# Fitting an antibody to a surface of mixed charge and hydrophobicity

A site that mixes exposed hydrophobic side chains with charged ones poses a chemical problem: a binder must cover the first kind while compensating the second for the water they lose. The DUF503 domain-containing protein of a Chloroflexota bacterium presented such a surface to an antibody Fv. All structures and binding outcomes here were computed, not measured.

Target: MVVGTCELIFQLPENHSLKGKRQVSRSIVQQIRNRFNVSVAEVAALDRWQILSIGVTCATNDSRHANEVMSKVVDFAEDHNGGAVLHQHHIEILST

Starting antibody: VH: QVQLVQSGAEMKKPGSSVKVSCKASGGTSNSFIVDWVRQAPGQGLEWMGGILYLFGLKKYAEKFQGRLTITADRATNTAYMELSSLRFEDTAIYYCAREDLPVIFGSPGFYWGQGTLVTVSS VL: DIVMTQSPLSLPVTPGEPASISCRSNQSLQYNPYRSMLNWYLQRPGQSPQVLIYFASNRYPGVPDRFSGSGSGTDFTLKISRVEAEDVGVYYCMQNLENPLTFGPGTKVDIK

Numbering runs sequentially along each chain. Antibody residues carry the label VH or VL, and unlabelled residues belong to the target.

In the starting model, the target's loop residue Arg48 formed salt bridges with VH Asp35 and VH Glu99, while its neighbor Trp49 lay against VH Ile33, VH Leu52, VH Leu57 and VH Lys59. CDR-H3 reached across the adjoining strands. Each candidate was made from, and compared with, the best design so far, called the parent.

## VH F55L/VL E98Q

Computed against the parent, VH F55L/VL E98Q was flat for binding. VH Leu55, in CDR-H2, kept the phenylalanine's contact with His87 and added Gln11, suggesting that an aromatic ring was dispensable. VL position 98 only grazed Arg48, charged or neutral. Neither change was kept.

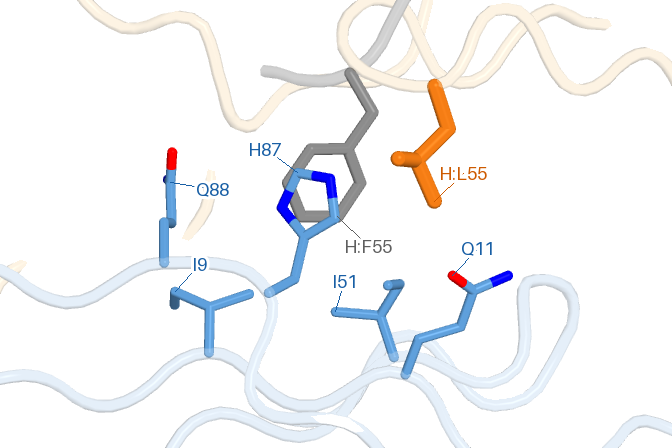
VH F55L near Gln11 and His87, with the old side chain gray, the new one orange and target residues blue. These views use one predicted model apiece and draw its polar contacts as dashes; the description keeps to bonds found in a majority of the models.

## VH G50K/P102Y

The predicted consequence of VH G50K/P102Y was a large loss of binding. VH Gly50 had sat at the edge of Trp49, and VH Pro102 had rested on Ala44. Both replacements added bulk, so crowding was plausible, but no reliable pose emerged to show it.

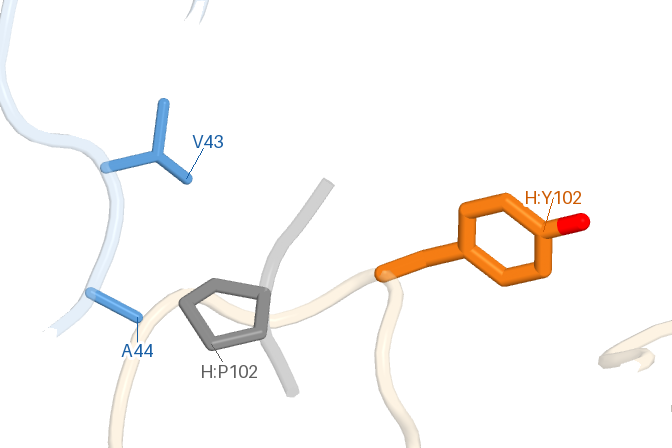
VH P102Y laid onto the parent's pose, near Val43 and Ala44.

## VH P102Y/VL N99Q

Introducing VH P102Y/VL N99Q brought a decline in predicted binding. VL Asn99, in CDR-L3, had hydrogen-bonded to the backbone and side chain of Arg48. Glutamine's extra methylene may have misplaced that amide, or losing proline may have loosened CDR-H3 over Ala44. The pose was too uncertain to tell.

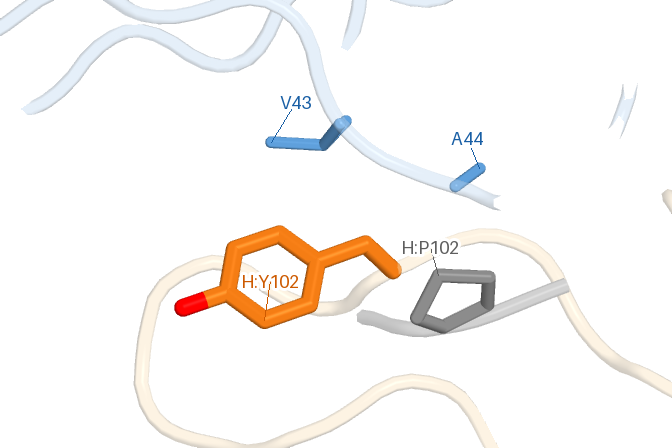
VH P102Y beside Val43 and Ala44.

## VH F105Q/VL N99Y

Swapping in VH F105Q/VL N99Y left a much weaker predicted binder. VH Phe105 had only brushed Thr57, whereas VL Asn99 had directly engaged Arg48. A tyrosine ring might not have fitted beside the arginine, although the candidate could not be placed with confidence and neither change was isolated.

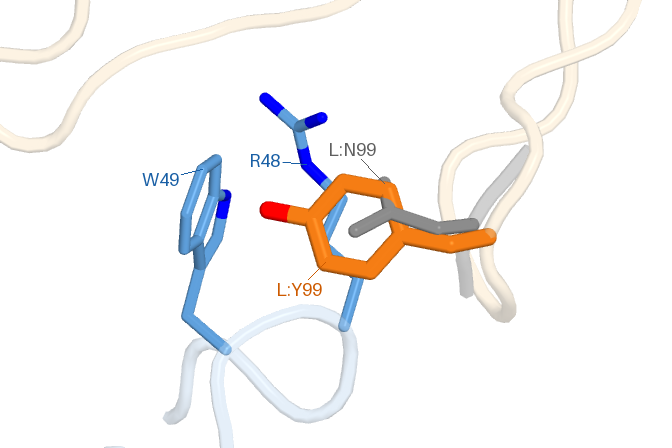
VL N99Y laid onto the parent's pose, near Arg48 and Trp49.

## VL Y31H/N99L

With VL Y31H/N99L, the modelled complex seemed about as tightly bound. VL His31, in CDR-L1, preserved the tyrosine's hydrogen bonds to Arg22 and Glu42 and added one to Asp47. VL Leu99 still lay against Arg48 but gave up the hydrogen bonds there. Gains and losses may have balanced, and the parent stayed.

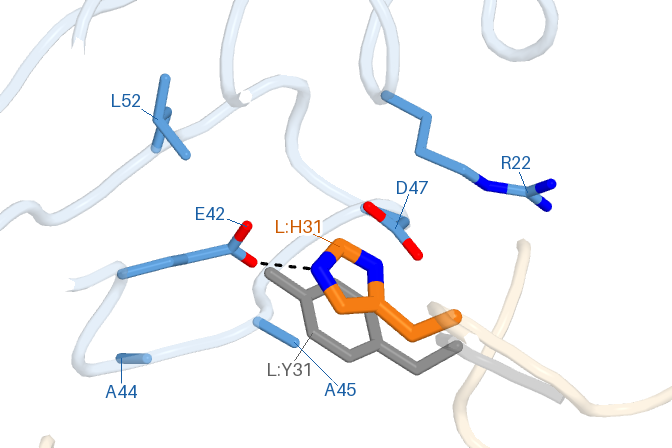
VL Y31H among Arg22, Glu42, Ala45 and Asp47.

## VH E99P/VL L101F

Relative to the parent, VH E99P/VL L101F was computed to be strongly negative for binding. Both positions had met Arg48, VH Glu99 through charge and VL Leu101 through packing. Proline may have distorted the base of CDR-H3, and phenylalanine may have crowded the arginine, but no dependable pose supported either idea.

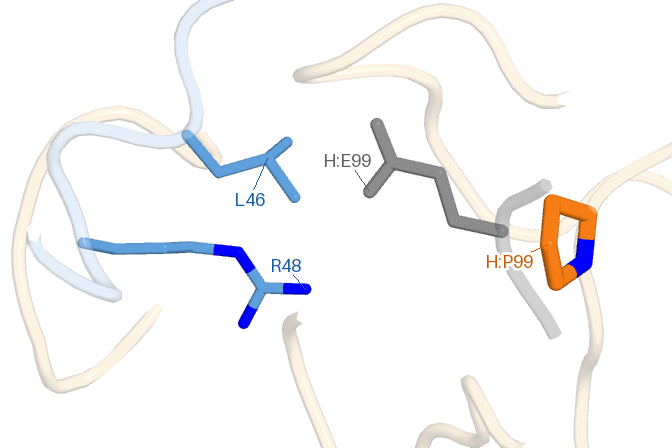
VH E99P laid onto the parent's pose, near Leu46 and Arg48.

## VH G50V/I104Y

For complex formation, VH G50V/I104Y meant a large predicted loss. VH Ile104 had covered Gly55 and Thr57, where the glycine's lack of a side chain probably left a shallow seat for an aliphatic group. Tyrosine may have been too large for it, or valine too large beside Trp49. The new contacts remained unresolved.

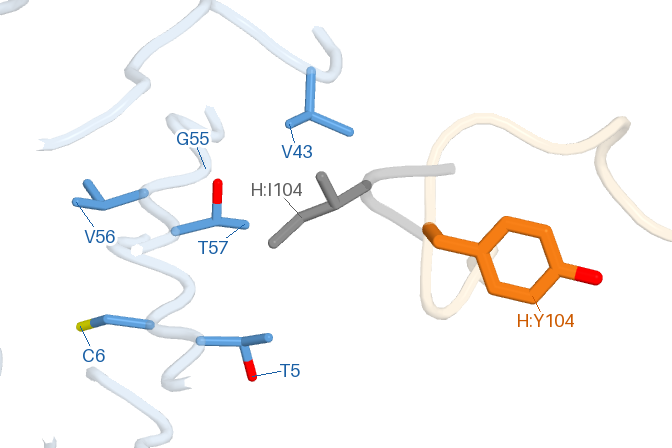
VH I104Y laid onto the parent's pose, near Val43, Gly55 and Thr57.

## VH E99D/VL N96Y

Introducing VH E99D/VL N96Y produced no real shift in predicted binding, and the parent was retained. The shorter VH Asp99 lost the salt bridge to Arg48, while VL position 96 stayed at that arginine's fringe. This bridge thus appeared expendable, perhaps because VH Asp35 offered another countercharge.

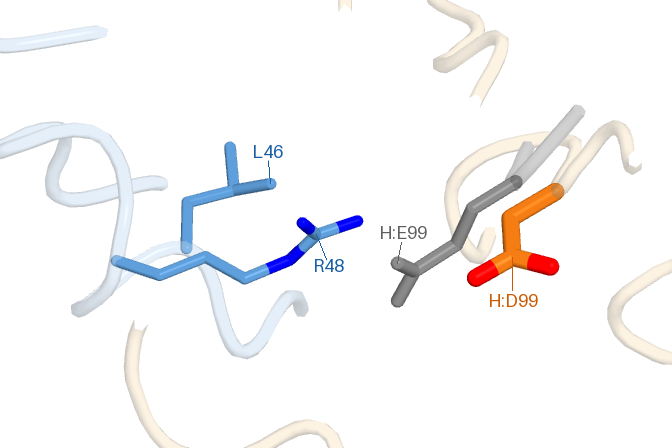
VH E99D beside Leu46 and Arg48.

## VH P102S/VL L97I

Swapping in VH P102S/VL L97I left an about equally good binder in the model. VH Ser102 traded packing on Ala44 for a hydrogen bond to the Val43 backbone. VL Ile97 lost the leucine's main-chain hydrogen bond with Arg48, possibly because beta branching shifted the loop. These effects may have cancelled, and neither change was carried forward.

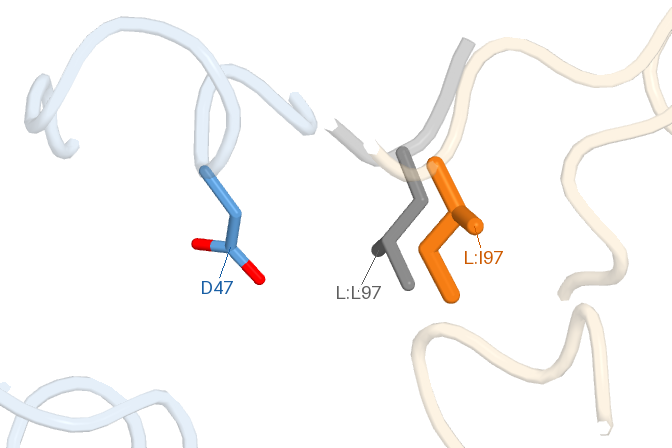
VL L97I near Asp47.

## VL Y31K/N99Q

With VL Y31K/N99Q, the modelled complex seemed more loosely bound, and its pose was unreliable. VL Tyr31 had offered Glu42 and Ala45 a flat ring, which histidine could imitate but flexible lysine probably could not. However, VL N99Q, beside Arg48, had also appeared in an earlier weaker candidate and could have been responsible.

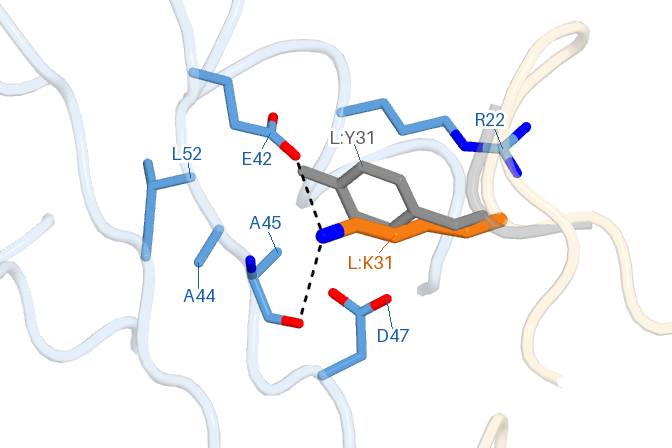
VL Y31K among Arg22, Glu42, Ala45 and Asp47.

## VH F55L/V103T

Computed against the parent, VH F55L/V103T was positive for binding, and it became the new parent. VH Leu55 again reached Gln11 as well as His87. Where VH Val103 had skimmed Val43, threonine settled against Glu7, as did VH Ile104, although VL Leu97 lost its main-chain bond to Arg48.

Because VH F55L had been flat with a different partner, the threonine was the likelier source of the gain. It resembles valine in shape but carries a hydroxyl, which plausibly suited an acidic neighbor.

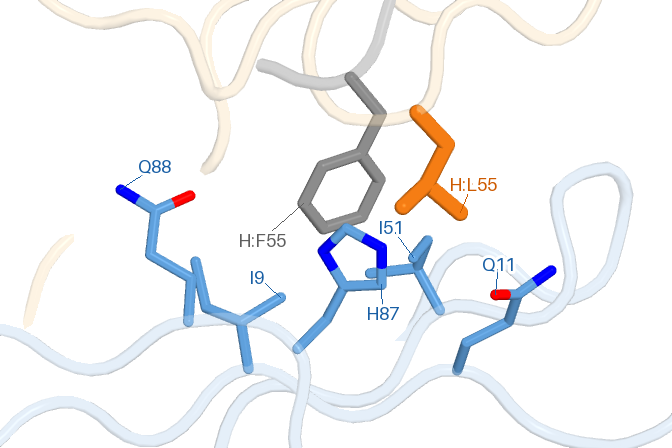
VH F55L near Gln11, Ile51 and His87.

## VH L57T/VL M37F

The predicted consequence of VH L57T/VL M37F was a gain in binding, and both changes were kept. The smaller, more polar VH Thr57 maintained the leucine's contact with Trp49. VL Phe37 only skirted Ala45, as methionine had, along with Asp47. Elsewhere, VH Glu99 gained packing against Leu46 and VH Leu101 against Ala44. The changed residues' own contacts did not explain the gain.

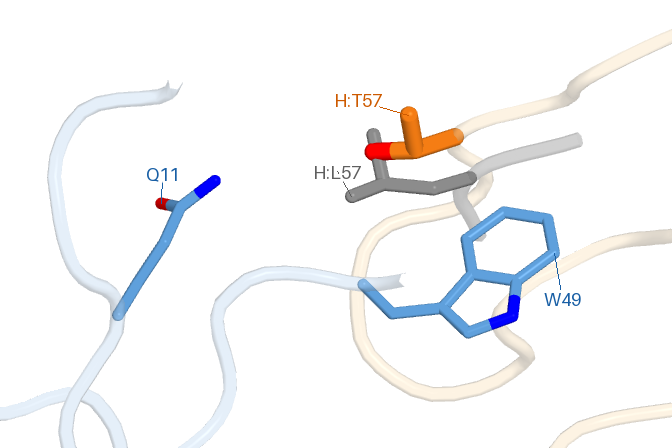
VH L57T beside Gln11 and Trp49.

## VH D35V/F105W

Introducing VH D35V/F105W lowered predicted binding. VH Phe105 by now lay on Thr5 and Leu94, and tryptophan kept that packing while adding a hydrogen bond to Glu92. VH Val35, in CDR-H1, lost the aspartate's salt bridge to Arg48. Although VH Glu99 formed a bridge to that arginine, VH Lys59 lost its own to Glu14. Removing the aspartate seemed the likelier cause of the decline.

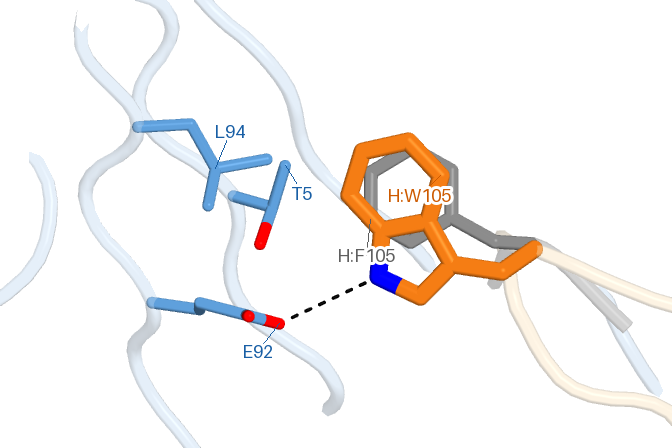
VH F105W near Thr5, Glu92 and Leu94.

## VH L54I/VL A56G

Swapping in VH L54I/VL A56G left a stronger predicted binder, which became the parent. VH Leu54 had hovered near Ile9, His87 and Gln88, whereas isoleucine packed against Ile9, suggesting that its branching better fitted this hydrophobic strand residue. VH Leu55 also reached Ile51, VH Pro102 reached Val43, and VH Ile104 gained a backbone hydrogen bond to Glu7, while some CDR-L1 contacts lapsed. VL position 56 made no steady contact before or after, though an indirect effect remained possible.

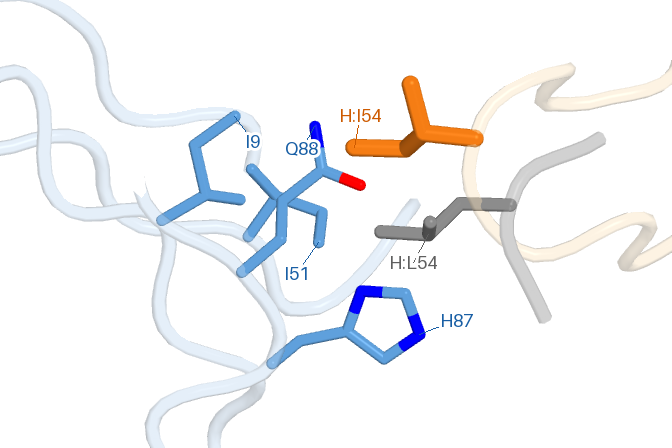
VH L54I among Ile9, Ile51, His87 and Gln88.

## VH I104L/F105K

With VH I104L/F105K, the modelled complex seemed more loosely bound. VH Leu104 held on to Glu7 and Gly55 but exchanged Thr57 for Thr5 and Val43. VH Lys105 replaced the ring's packing on Thr5 and Leu94 with a salt bridge to Glu92. Surface ion pairs compete with water, so this one may not have repaid the lost packing.

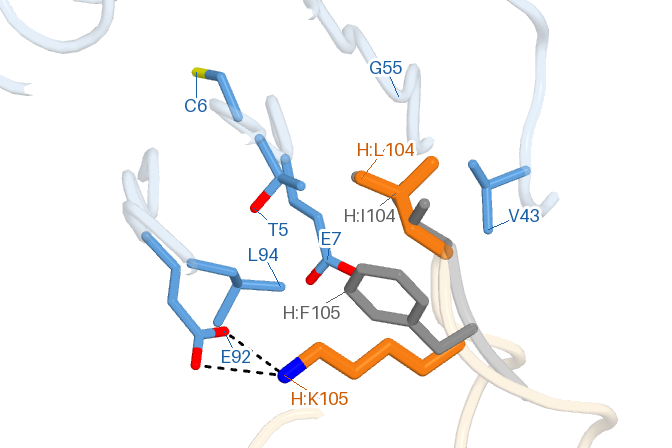
VH I104L/F105K near Thr5, Glu7, Gly55, Glu92 and Leu94.

## The resulting design and the target's preferences

The best design carried VH L54I/F55L/L57T/V103T and VL M37F/A56G. It was predicted to bind far better than the start, with moderate confidence in its interface.

Final antibody: VH: QVQLVQSGAEMKKPGSSVKVSCKASGGTSNSFIVDWVRQAPGQGLEWMGGILYILGTKKYAEKFQGRLTITADRATNTAYMELSSLRFEDTAIYYCAREDLPTIFGSPGFYWGQGTLVTVSS VL: DIVMTQSPLSLPVTPGEPASISCRSNQSLQYNPYRSFLNWYLQRPGQSPQVLIYFGSNRYPGVPDRFSGSGSGTDFTLKISRVEAEDVGVYYCMQNLENPLTFGPGTKVDIK

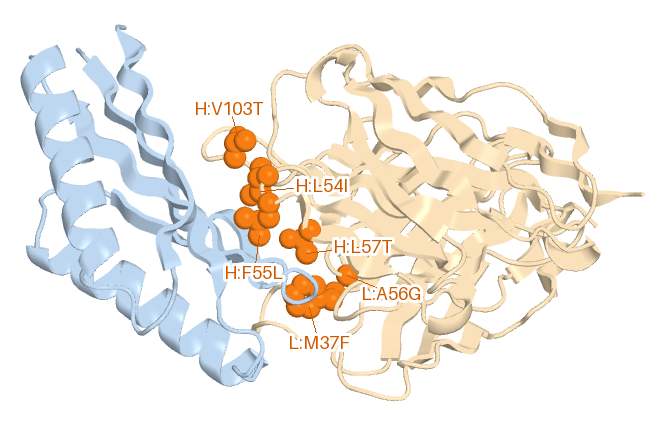
The final complex, with the target pale blue, the antibody pale orange and side chains that differ from the start as orange spheres.

The predictions favored an acid at VH 35 facing Arg48, with VL Leu97, VL Asn99 and VL Leu101 around it, and packing on Leu46 and Trp49 from VH Ile33, VH Leu52, VH Thr57 and VH Leu101. Along the strands, they favored branched aliphatic side chains at VH 54, 55 and 104, a small residue at VH 102, threonine at VH 103 and an aromatic ring at VH 105. A hydrogen-bonding ring at VL 31 suited Glu42, while VL Arg35 and VH Lys59 paired with Glu42 and Glu14, respectively.

The predictions disfavored candidates that enlarged VH Gly50, put tyrosine at VH 102 or 104, placed glutamine or tyrosine at VL 99, removed the acid at VH 35, combined VH Pro99 with VL Phe101, or exchanged an interface ring for lysine. Since every change came with a partner, these position-by-position preferences remained inferences.